User: The target is an isochorismatase hydrolase from Alphaproteobacteria.

Target sequence: MLTIDPKRSLLLVIDFQSRLMPAIHDGETAVRNARRLIEMAELVDIPCIFTEQNAKGLGPTVTDLPVEKGRLIHKQFFDACRESGFLDHVPADGHIVVVGCESHVCVQQTVLGLLAASRKVYIVRDALGSRRPEDKETAIRRMERHGAEIVTSEMVVFEWLQTAEHPRFRDAIALVK

Starting minibinder: GDDEEDDEEDDQQIQPEVANAIWLFLLASDPNSNYTDEIREELREEARELLRQAAARRRRRRR

Modelled complex:
């Protein structure tokens, strides 16, 4: 199956931190789309992992995102896969849906780490951010070249729903309006 | 100097504290960000603290 499988999905929310986000180009859009996906994941029982890089320096996850709805992992490596225990929470046969910042730092390094560990990775381009748009776009191309699939937040919502007959269809459509 | 009798391979790796400090300095120095001077100084102070931690860790290993 080439579409995202909701039964294997994990939403990975990387470093949407209060002292980082003011530097991110169009960061409010990335946060808004990430929130939509976190709420969608809750609607359809998909687990979420949040990461925070050096929260003493970069602050906690922005209050716009309900971090309590997932597992929070504190990290010091840019590549979350290098943090002890991180991969234990990431199913080997999982479909890993990735949102976060910076696209070309923690996101890219973690995505490349996940791909090297044989996970299926979907990067949600309208929920990624970097200080410079050029860094974001270059990171997306590099991750795609190594096997990540580029998607948008709306594509994820509809692939997780699968059918207009889904019991939560009306609730999910309200998130994307 | 030849003070290599311990885990020199570990000393040659980029410690997480140093990598984080570098990133914080880059953020604090970015001319295109919306940071206030106060936030820039907070980022720099955390970066300095991380470097102090890395130096202290290195000193403990030599004891």
């Amino acid at each position: 199956m080439l579409t995202i499988d909701p039964k294997r999905s994990l939403l990975l929310v990387i470093d949407f931190q209060s002292r980082l986000m003011p530097a991110i180009h169009d960061g409010e859009t990335a946060v808004r789309n990430a929130r939509r996906l976190i709420e969608m994941a809750e609607l359809v029982d998909i687990p979420c992992i949040f990461t925070e890089q050096n929260a003493k320096g970069l602050g906690p996850t922005v209050t716009d995102l309900p971090v309590e709805k997932g597992r929070l992992i504190h990290k010091q490596f840019f590549d979350a896969c290098r943090e002890s225990g991180f991969l234990d929470h990431v199913p080997a046969d999982g479909h890993i849906v990735v949102v976060g910042c910076e696209s070309h730092v923690c996101v890219q390094q973690t995505v490349l780490g996940l791909l090297a560990a044989s996970r299926k990775v979907y990067i949600v381009r309208d929920a990624l951010g970097s200080r410079r748009p050029e860094d974001k776009e270059t990171a997306i191309r590099r991750m795609e070249r190594h096997g990540a699939e580029i998607v948008t937040s709306e594509m994820v919502v509809f692939e997780w729903l699968q059918t207009a007959e889904h019991p939560r269809f009306r609730d999910a459509i309200a998130l994307v309006k | 100097g030849d003070d290599e009798e311990d885990d020199e391979e570990d000393d040659q790796q980029i410690q997480p504290e140093v990598a984080n400090a570098i990133w914080l300095f880059l953020l604090a120095s970015d001319p295109n960000s919306n940071y206030t001077d106060e936030i820039r100084e907070e980022l720099r102070e955390e970066a300095r603290e991380l470097l102090r931690q890395a130096a202290a860790r290195r000193r403990r290993r030599r004891r």

All structures and binding effects here are computed, with nothing measured experimentally.

In the first trial, should I expect binder substitutions W23L and L50N to boost binding? They sit in helices 1 and 2, with no reliable starting pose to show their contacts.

Advisor: No, expect a decline. The variant also lacks a reliable pose, so contacts cannot explain it. The starting design remains the incumbent, the best so far.

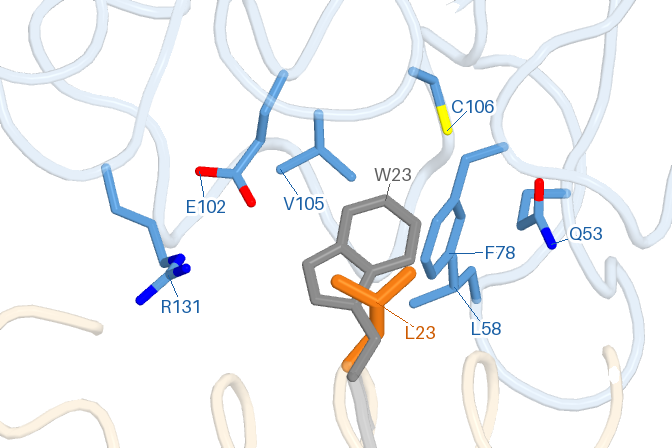
Binder W23L near target F78 and E102, with the old side chain gray, the new one orange and target residues blue. Each close-up shows one of several predicted models, with close polar atoms joined by dashes; only those that persist from model to model count as bonds in the text.

User: State whether P16N in helix 1 with L43F in helix 2 is favourable for binding. Neither old residue has dependable contacts.

Advisor: Favourable, by prediction, and both carry forward. A defined pose appears, with N16 against target Q76 and F77, and F43 against target R19. Removing proline may steady the helix, while an aromatic ring suits arginine's flat face.

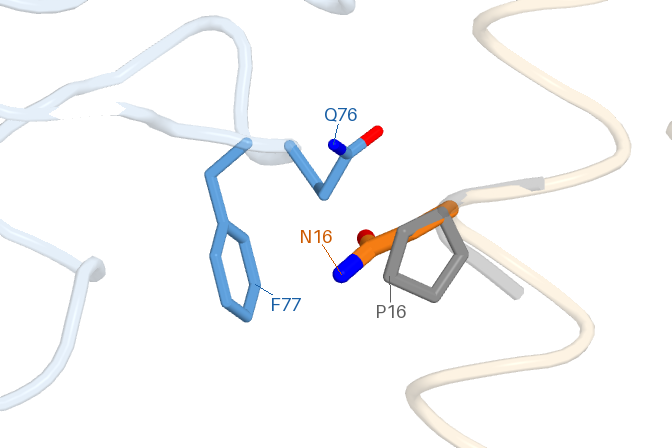
Binder P16N with target Q76 and F77.

User: How would Q12L and A19F change the interaction? In helix 1, Q12 rests on target F77 and hydrogen-bonds to R82, while A19 meets target F78.

Advisor: They likely wouldn't change it, so the incumbent stays. L12 and F19 keep the same aromatic partners, but the R82 bond disappears. Extra hydrophobic surface may offset that loss.

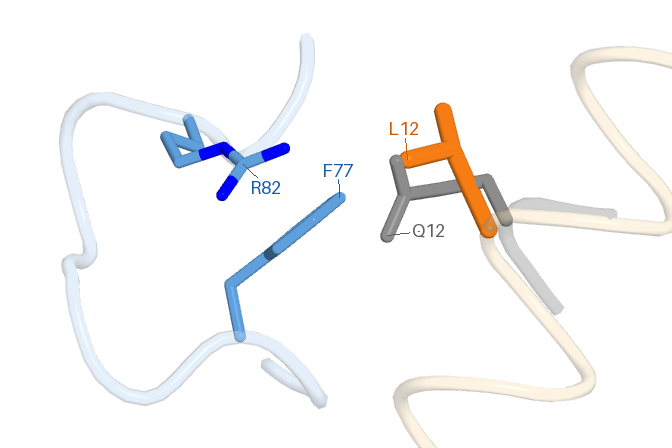
Binder Q12L with target F77 and R82.

User: Could L26Y and L27E give a tighter hold? In helix 1, L26 grazes target R131 and L27 lies against target L20.

Advisor: No, a much looser hold is predicted, with no dependable pose. Placing a charge against the target's leucine may be costly, though L26Y could also contribute.

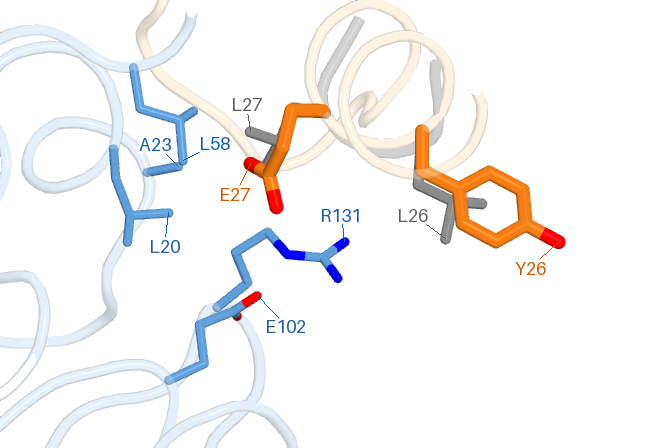
Binder L27E and L26Y near target L20 and R131.

User: Does affinity rise or fall with N20H, S33V, I39Q and F43E? N20 hydrogen-bonds to target Q53 and Q76 and touches N54. Loop residue S33 meets target A23, I39 brushes target R19, and F43 rests on it.

Advisor: Predicted affinity falls sharply, and the pose becomes uncertain. Losing both the amide's hydrogen bonds and the ring's packing is a plausible cause, but four substitutions obscure the blame.

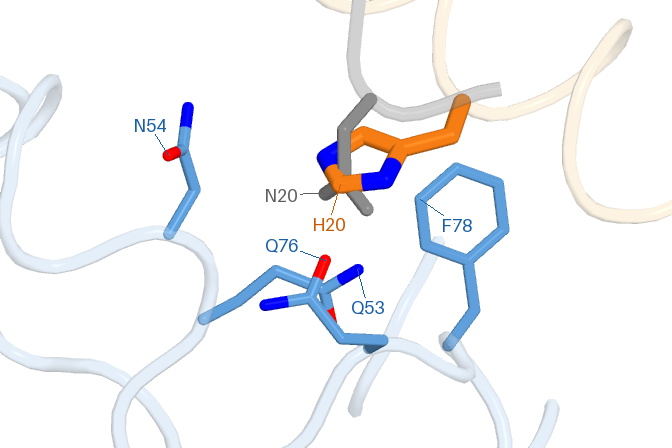
Binder N20H near target Q53, N54 and Q76.

User: Should I expect F43G alone to boost binding? F43 lies against target R19.

Advisor: No, expect a steep decline, with no settled pose. This isolates position 43: glycine removes the ring and tends to destabilize helices, so packing and shape may both suffer.

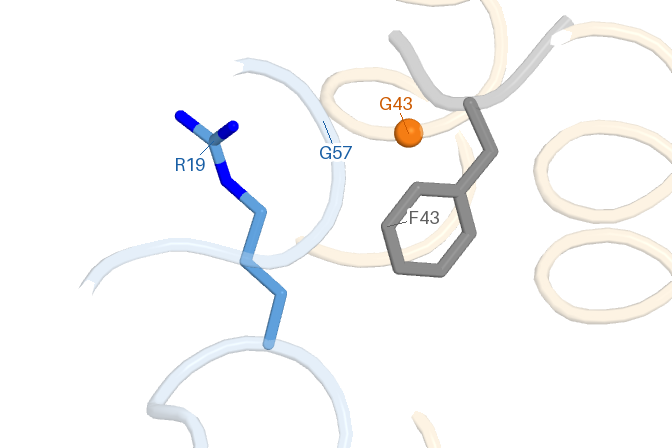
Binder F43G near target R19 and G57.

User: Are L26M and L50F favourable or unfavourable? L26 only skims target R131, and L50 skims target N54.

Advisor: Strongly unfavourable in the prediction, leaving no trustworthy pose. Such faint original contacts don't explain a loss this large.

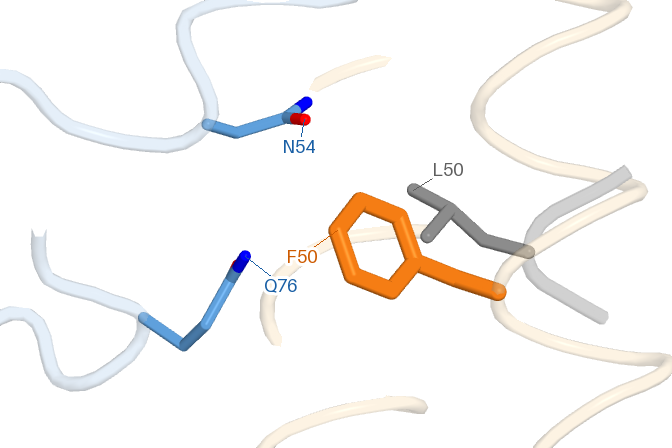
Binder L50F near target N54 and Q76.

User: How would L27A and F43L change the interaction? L27 contacts target L20, and F43 contacts target R19.

Advisor: They are predicted to weaken it greatly, and the binder has no clear placement. Both side chains shrink, probably leaving too little nonpolar surface against the target.

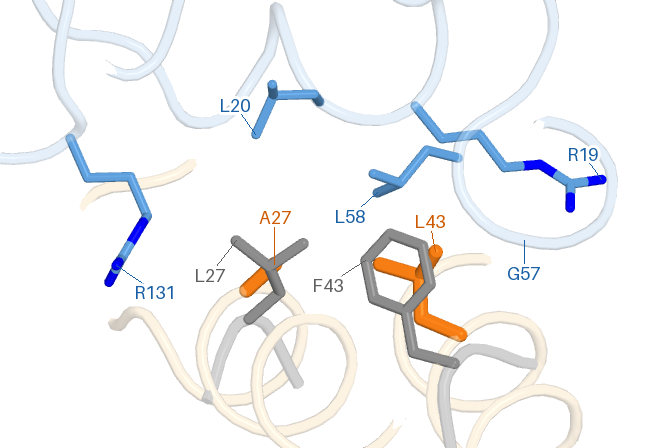
Binder F43L and L27A near target R19 and L20.

User: Could W23Y tighten the hold? W23, in helix 1, nestles against target L20, Q53, L58, F78, E102 and C106, and hydrogen-bonds to E102.

Advisor: Yes, a tighter hold is predicted, making this the incumbent. Y23 touches L20 and L58 and retains the E102 bond. Despite fewer contacts, the smaller ring may fit more comfortably while still offering glutamate a hydrogen-bond donor.

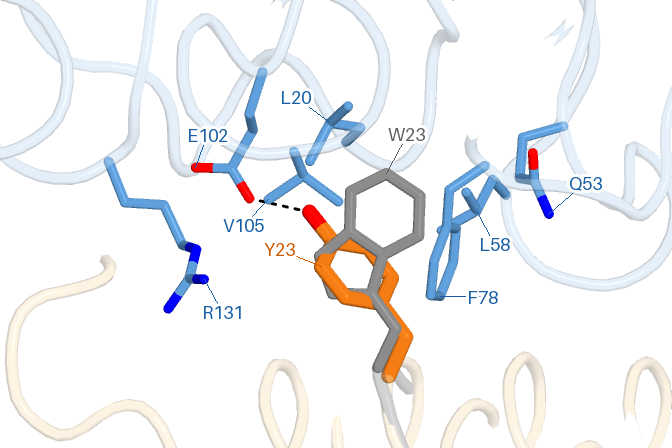
Binder W23Y among target L20, L58, F78 and E102.

User: Does the binder gain or lose affinity with D10V, S33G, N34K and Y35L? D10 and N34 have no lasting target contacts. In the loop, S33 touches target A23, while Y35 covers target P22 and A23 and hydrogen-bonds to R19's backbone.

Advisor: It gains predicted affinity, and all four carry forward. L35 keeps the P22 and A23 packing without the hydrogen bond, K34 grazes that pair, and V10 and G33 make no steady contact.

Elsewhere, binder Y23 trades target L58 for F78, L27 reaches target R131, F43 reaches target G57, and N20 stops packing against target N54. The altered loop may let the helices reseat, but no single substitution can take the credit.

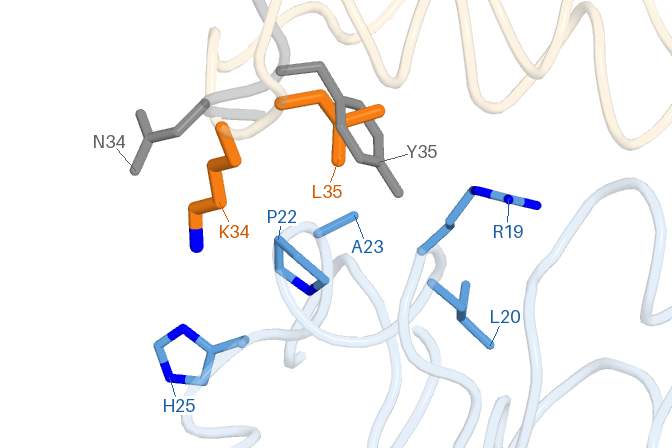
Binder Y35L and N34K near target R19, P22 and A23.

User: Should I expect Y23R, L26Y, K34Y and F43W to boost binding? On the target, Y23 engages F78 and E102, L26 grazes R131, K34 grazes P22 and A23, and F43 contacts R19, G57 and L58.

Advisor: No, expect a large decline and no reliable pose. Arginine could pair with E102 but lacks tyrosine's ring, and tryptophan may crowd its site. Neither idea is tested separately.

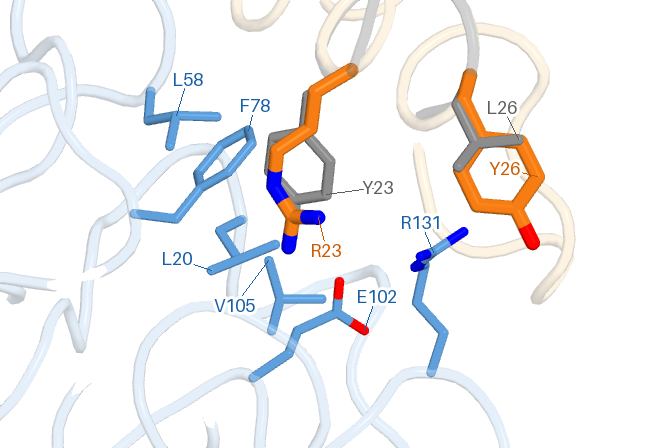
Binder Y23R and L26Y, laid onto the earlier design's pose, near target F78, E102 and R131.

User: State whether A19S, L26M, F43Y and E46R are favourable together. A19 meets target F78, L26 and F43 sit as before, and E46 in helix 2 contacts target G57 and forms a salt bridge with K56.

Advisor: They look highly unfavourable computationally, and the pose is unresolved. E46R puts a positive charge beside the target's lysine, one plausible contributor.

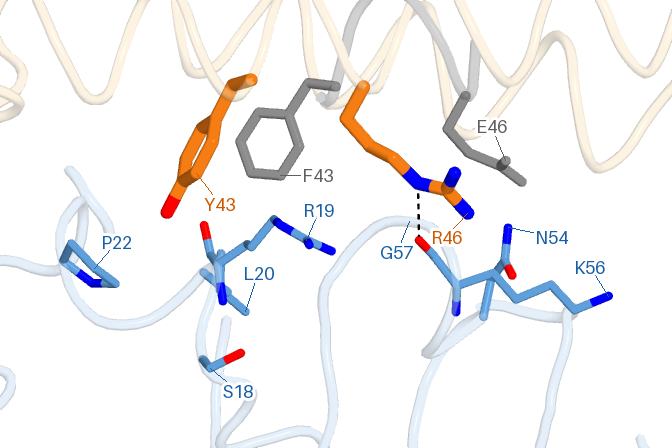
Binder F43Y and E46R near target R19, K56 and G57.

User: How would A19Y and I39F change the interaction? A19 rests on target F78, while I39 in helix 2 lightly touches target R19 and P22.

Advisor: They are expected to weaken it substantially. Y19 only grazes F78, and F39 presses on P22. Binder Y23 gains target V105, but F43 loses target G57 and L58. Added bulk may displace helix 2, although the earlier A19F variant suggests position 19 can accept a ring.

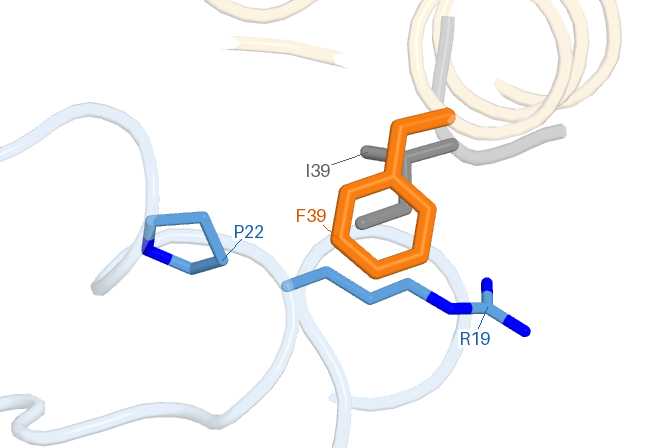
Binder I39F with target R19 and P22.

User: Could L24V give a tighter hold? L24, in helix 1, sits against target G57 and L58.

Advisor: No, the modelled hold is looser. V24 just brushes target N54 and L58, and binder F43 loses target G57. Valine probably lacks the reach to fill this patch.

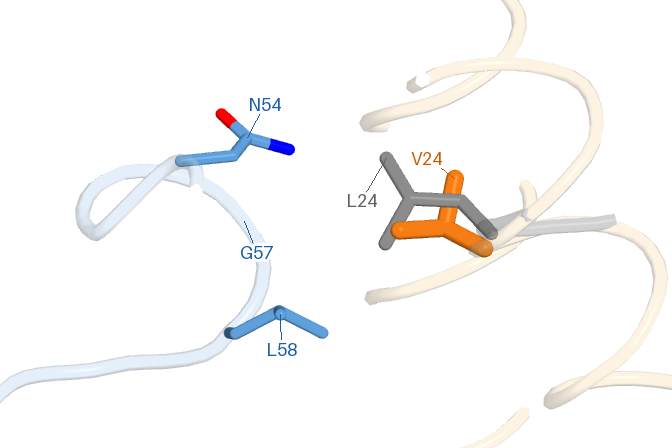
Binder L24V with target N54, G57 and L58.

User: Is affinity gained or lost with Q12E, V18I, N20E and E46F? On the target, Q12 engages F77 and R82, N20 bonds to Q53 and Q76, and E46 meets K56 and G57. V18 has no steady partner.

Advisor: Much is lost in the prediction. E12 gains a salt bridge with R82, and I18 remains uninvolved. E20 bonds to target N54 instead, while F46 touches N54, K56 and G57 without a salt bridge. Binder N16, A19 and L24 each lose a contact. The disruption apparently outweighs the new charge pair.

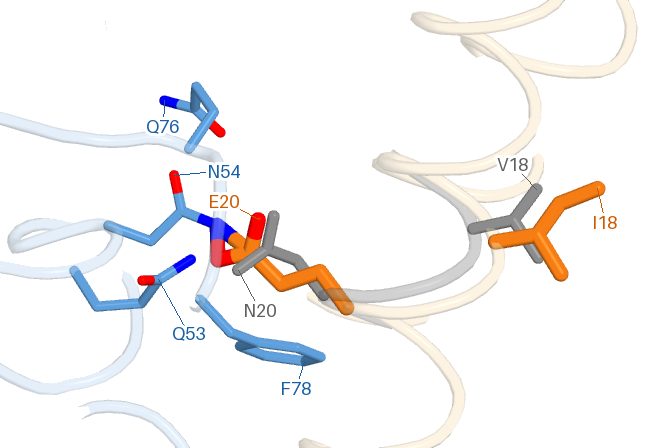
Binder N20E and V18I near target Q53, N54 and Q76.

User: Should I expect N20D, L26G, L35F and I39V to boost binding? On the target, N20 bonds to Q53 and Q76, including Q76's backbone, L26 skims R131, L35 covers P22 and A23, and I39 skims R19 and P22.

Advisor: No, expect a marked decline. D20 keeps only Q53, perhaps because aspartate lacks asparagine's hydrogen-bond donor. F35 and V39 lose P22, while G26 still skims R131. Binder Y23 trades target F78 for L58, and F43 loses target G57 and L58. A new salt bridge between binder D30 and target R131 evidently cannot compensate.

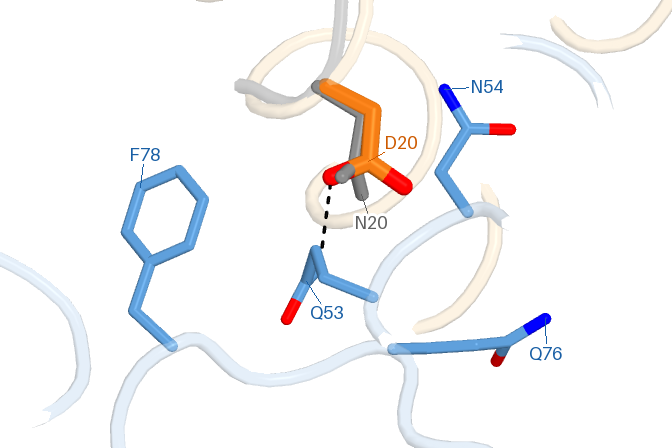
Binder N20D with target Q53 and Q76.

User: Are Y23N, L26V, L35M and E42Q favourable or unfavourable? On the target, Y23 engages F78 and E102, L26 grazes R131, L35 covers P22 and A23, and E42 lies against R19.

Advisor: Very unfavourable, by prediction. N23 hardly reaches F78 and loses E102, and M35 loses P22. V26 still grazes R131, and Q42 hydrogen-bonds to R19. Losing tyrosine's ring and reach may matter most, though that isn't isolated.

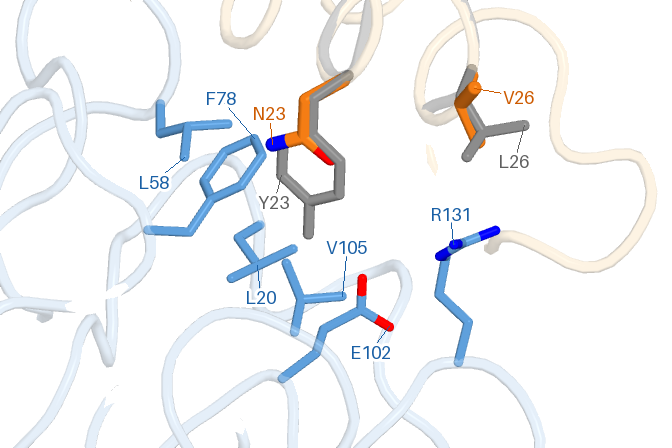
Binder Y23N and L26V near target F78, E102 and R131.

User: Which design is best overall, and what does this target want?

Advisor: The incumbent carrying D10V, P16N, W23Y, S33G, N34K, Y35L and L43F is predicted to bind far better than the start, with a confidently modelled interface.

Final sequence: GDDEEDDEEVDQQIQNEVANAIYLFLLASDPNGKLTDEIREEFREEARELLRQAAARRRRRRR

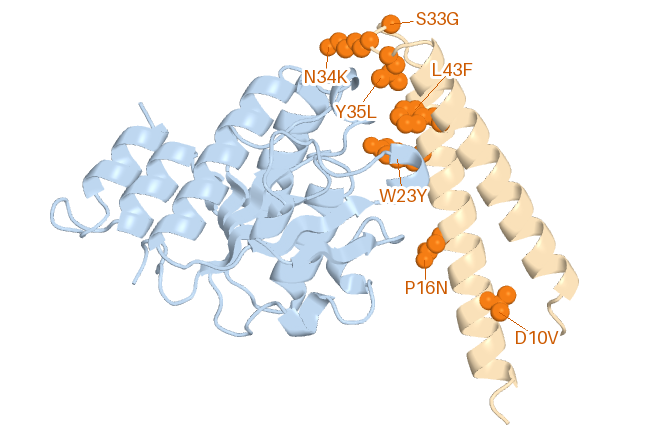
The final complex, with the target pale blue, the binder pale orange and side chains differing from the start as orange spheres.

In helix 1, the predictions favor Y23 for packing on target F78 and bonding to E102, and N20's amide for target Q53 and Q76. Binder Q12, N16 and A19 line the target's Q76 to F78 stretch, with Q12 also bonding to R82. Leucines supply nonpolar packing: L24 on target G57 and L58, L27 on target L20 and R131, and loop residue L35 on target P22 and A23.

In helix 2, they favor phenylalanine at 43 against target R19, G57 and L58, with E42 alongside R19 and negatively charged E46 facing target K56.

The clearest things to avoid are glycine at 43 and valine at 24, each unfavourable alone. Replacing N20, L26, L27 or E46, or giving up the ring at 23, also accompanies predicted losses, but only in combination with other substitutions.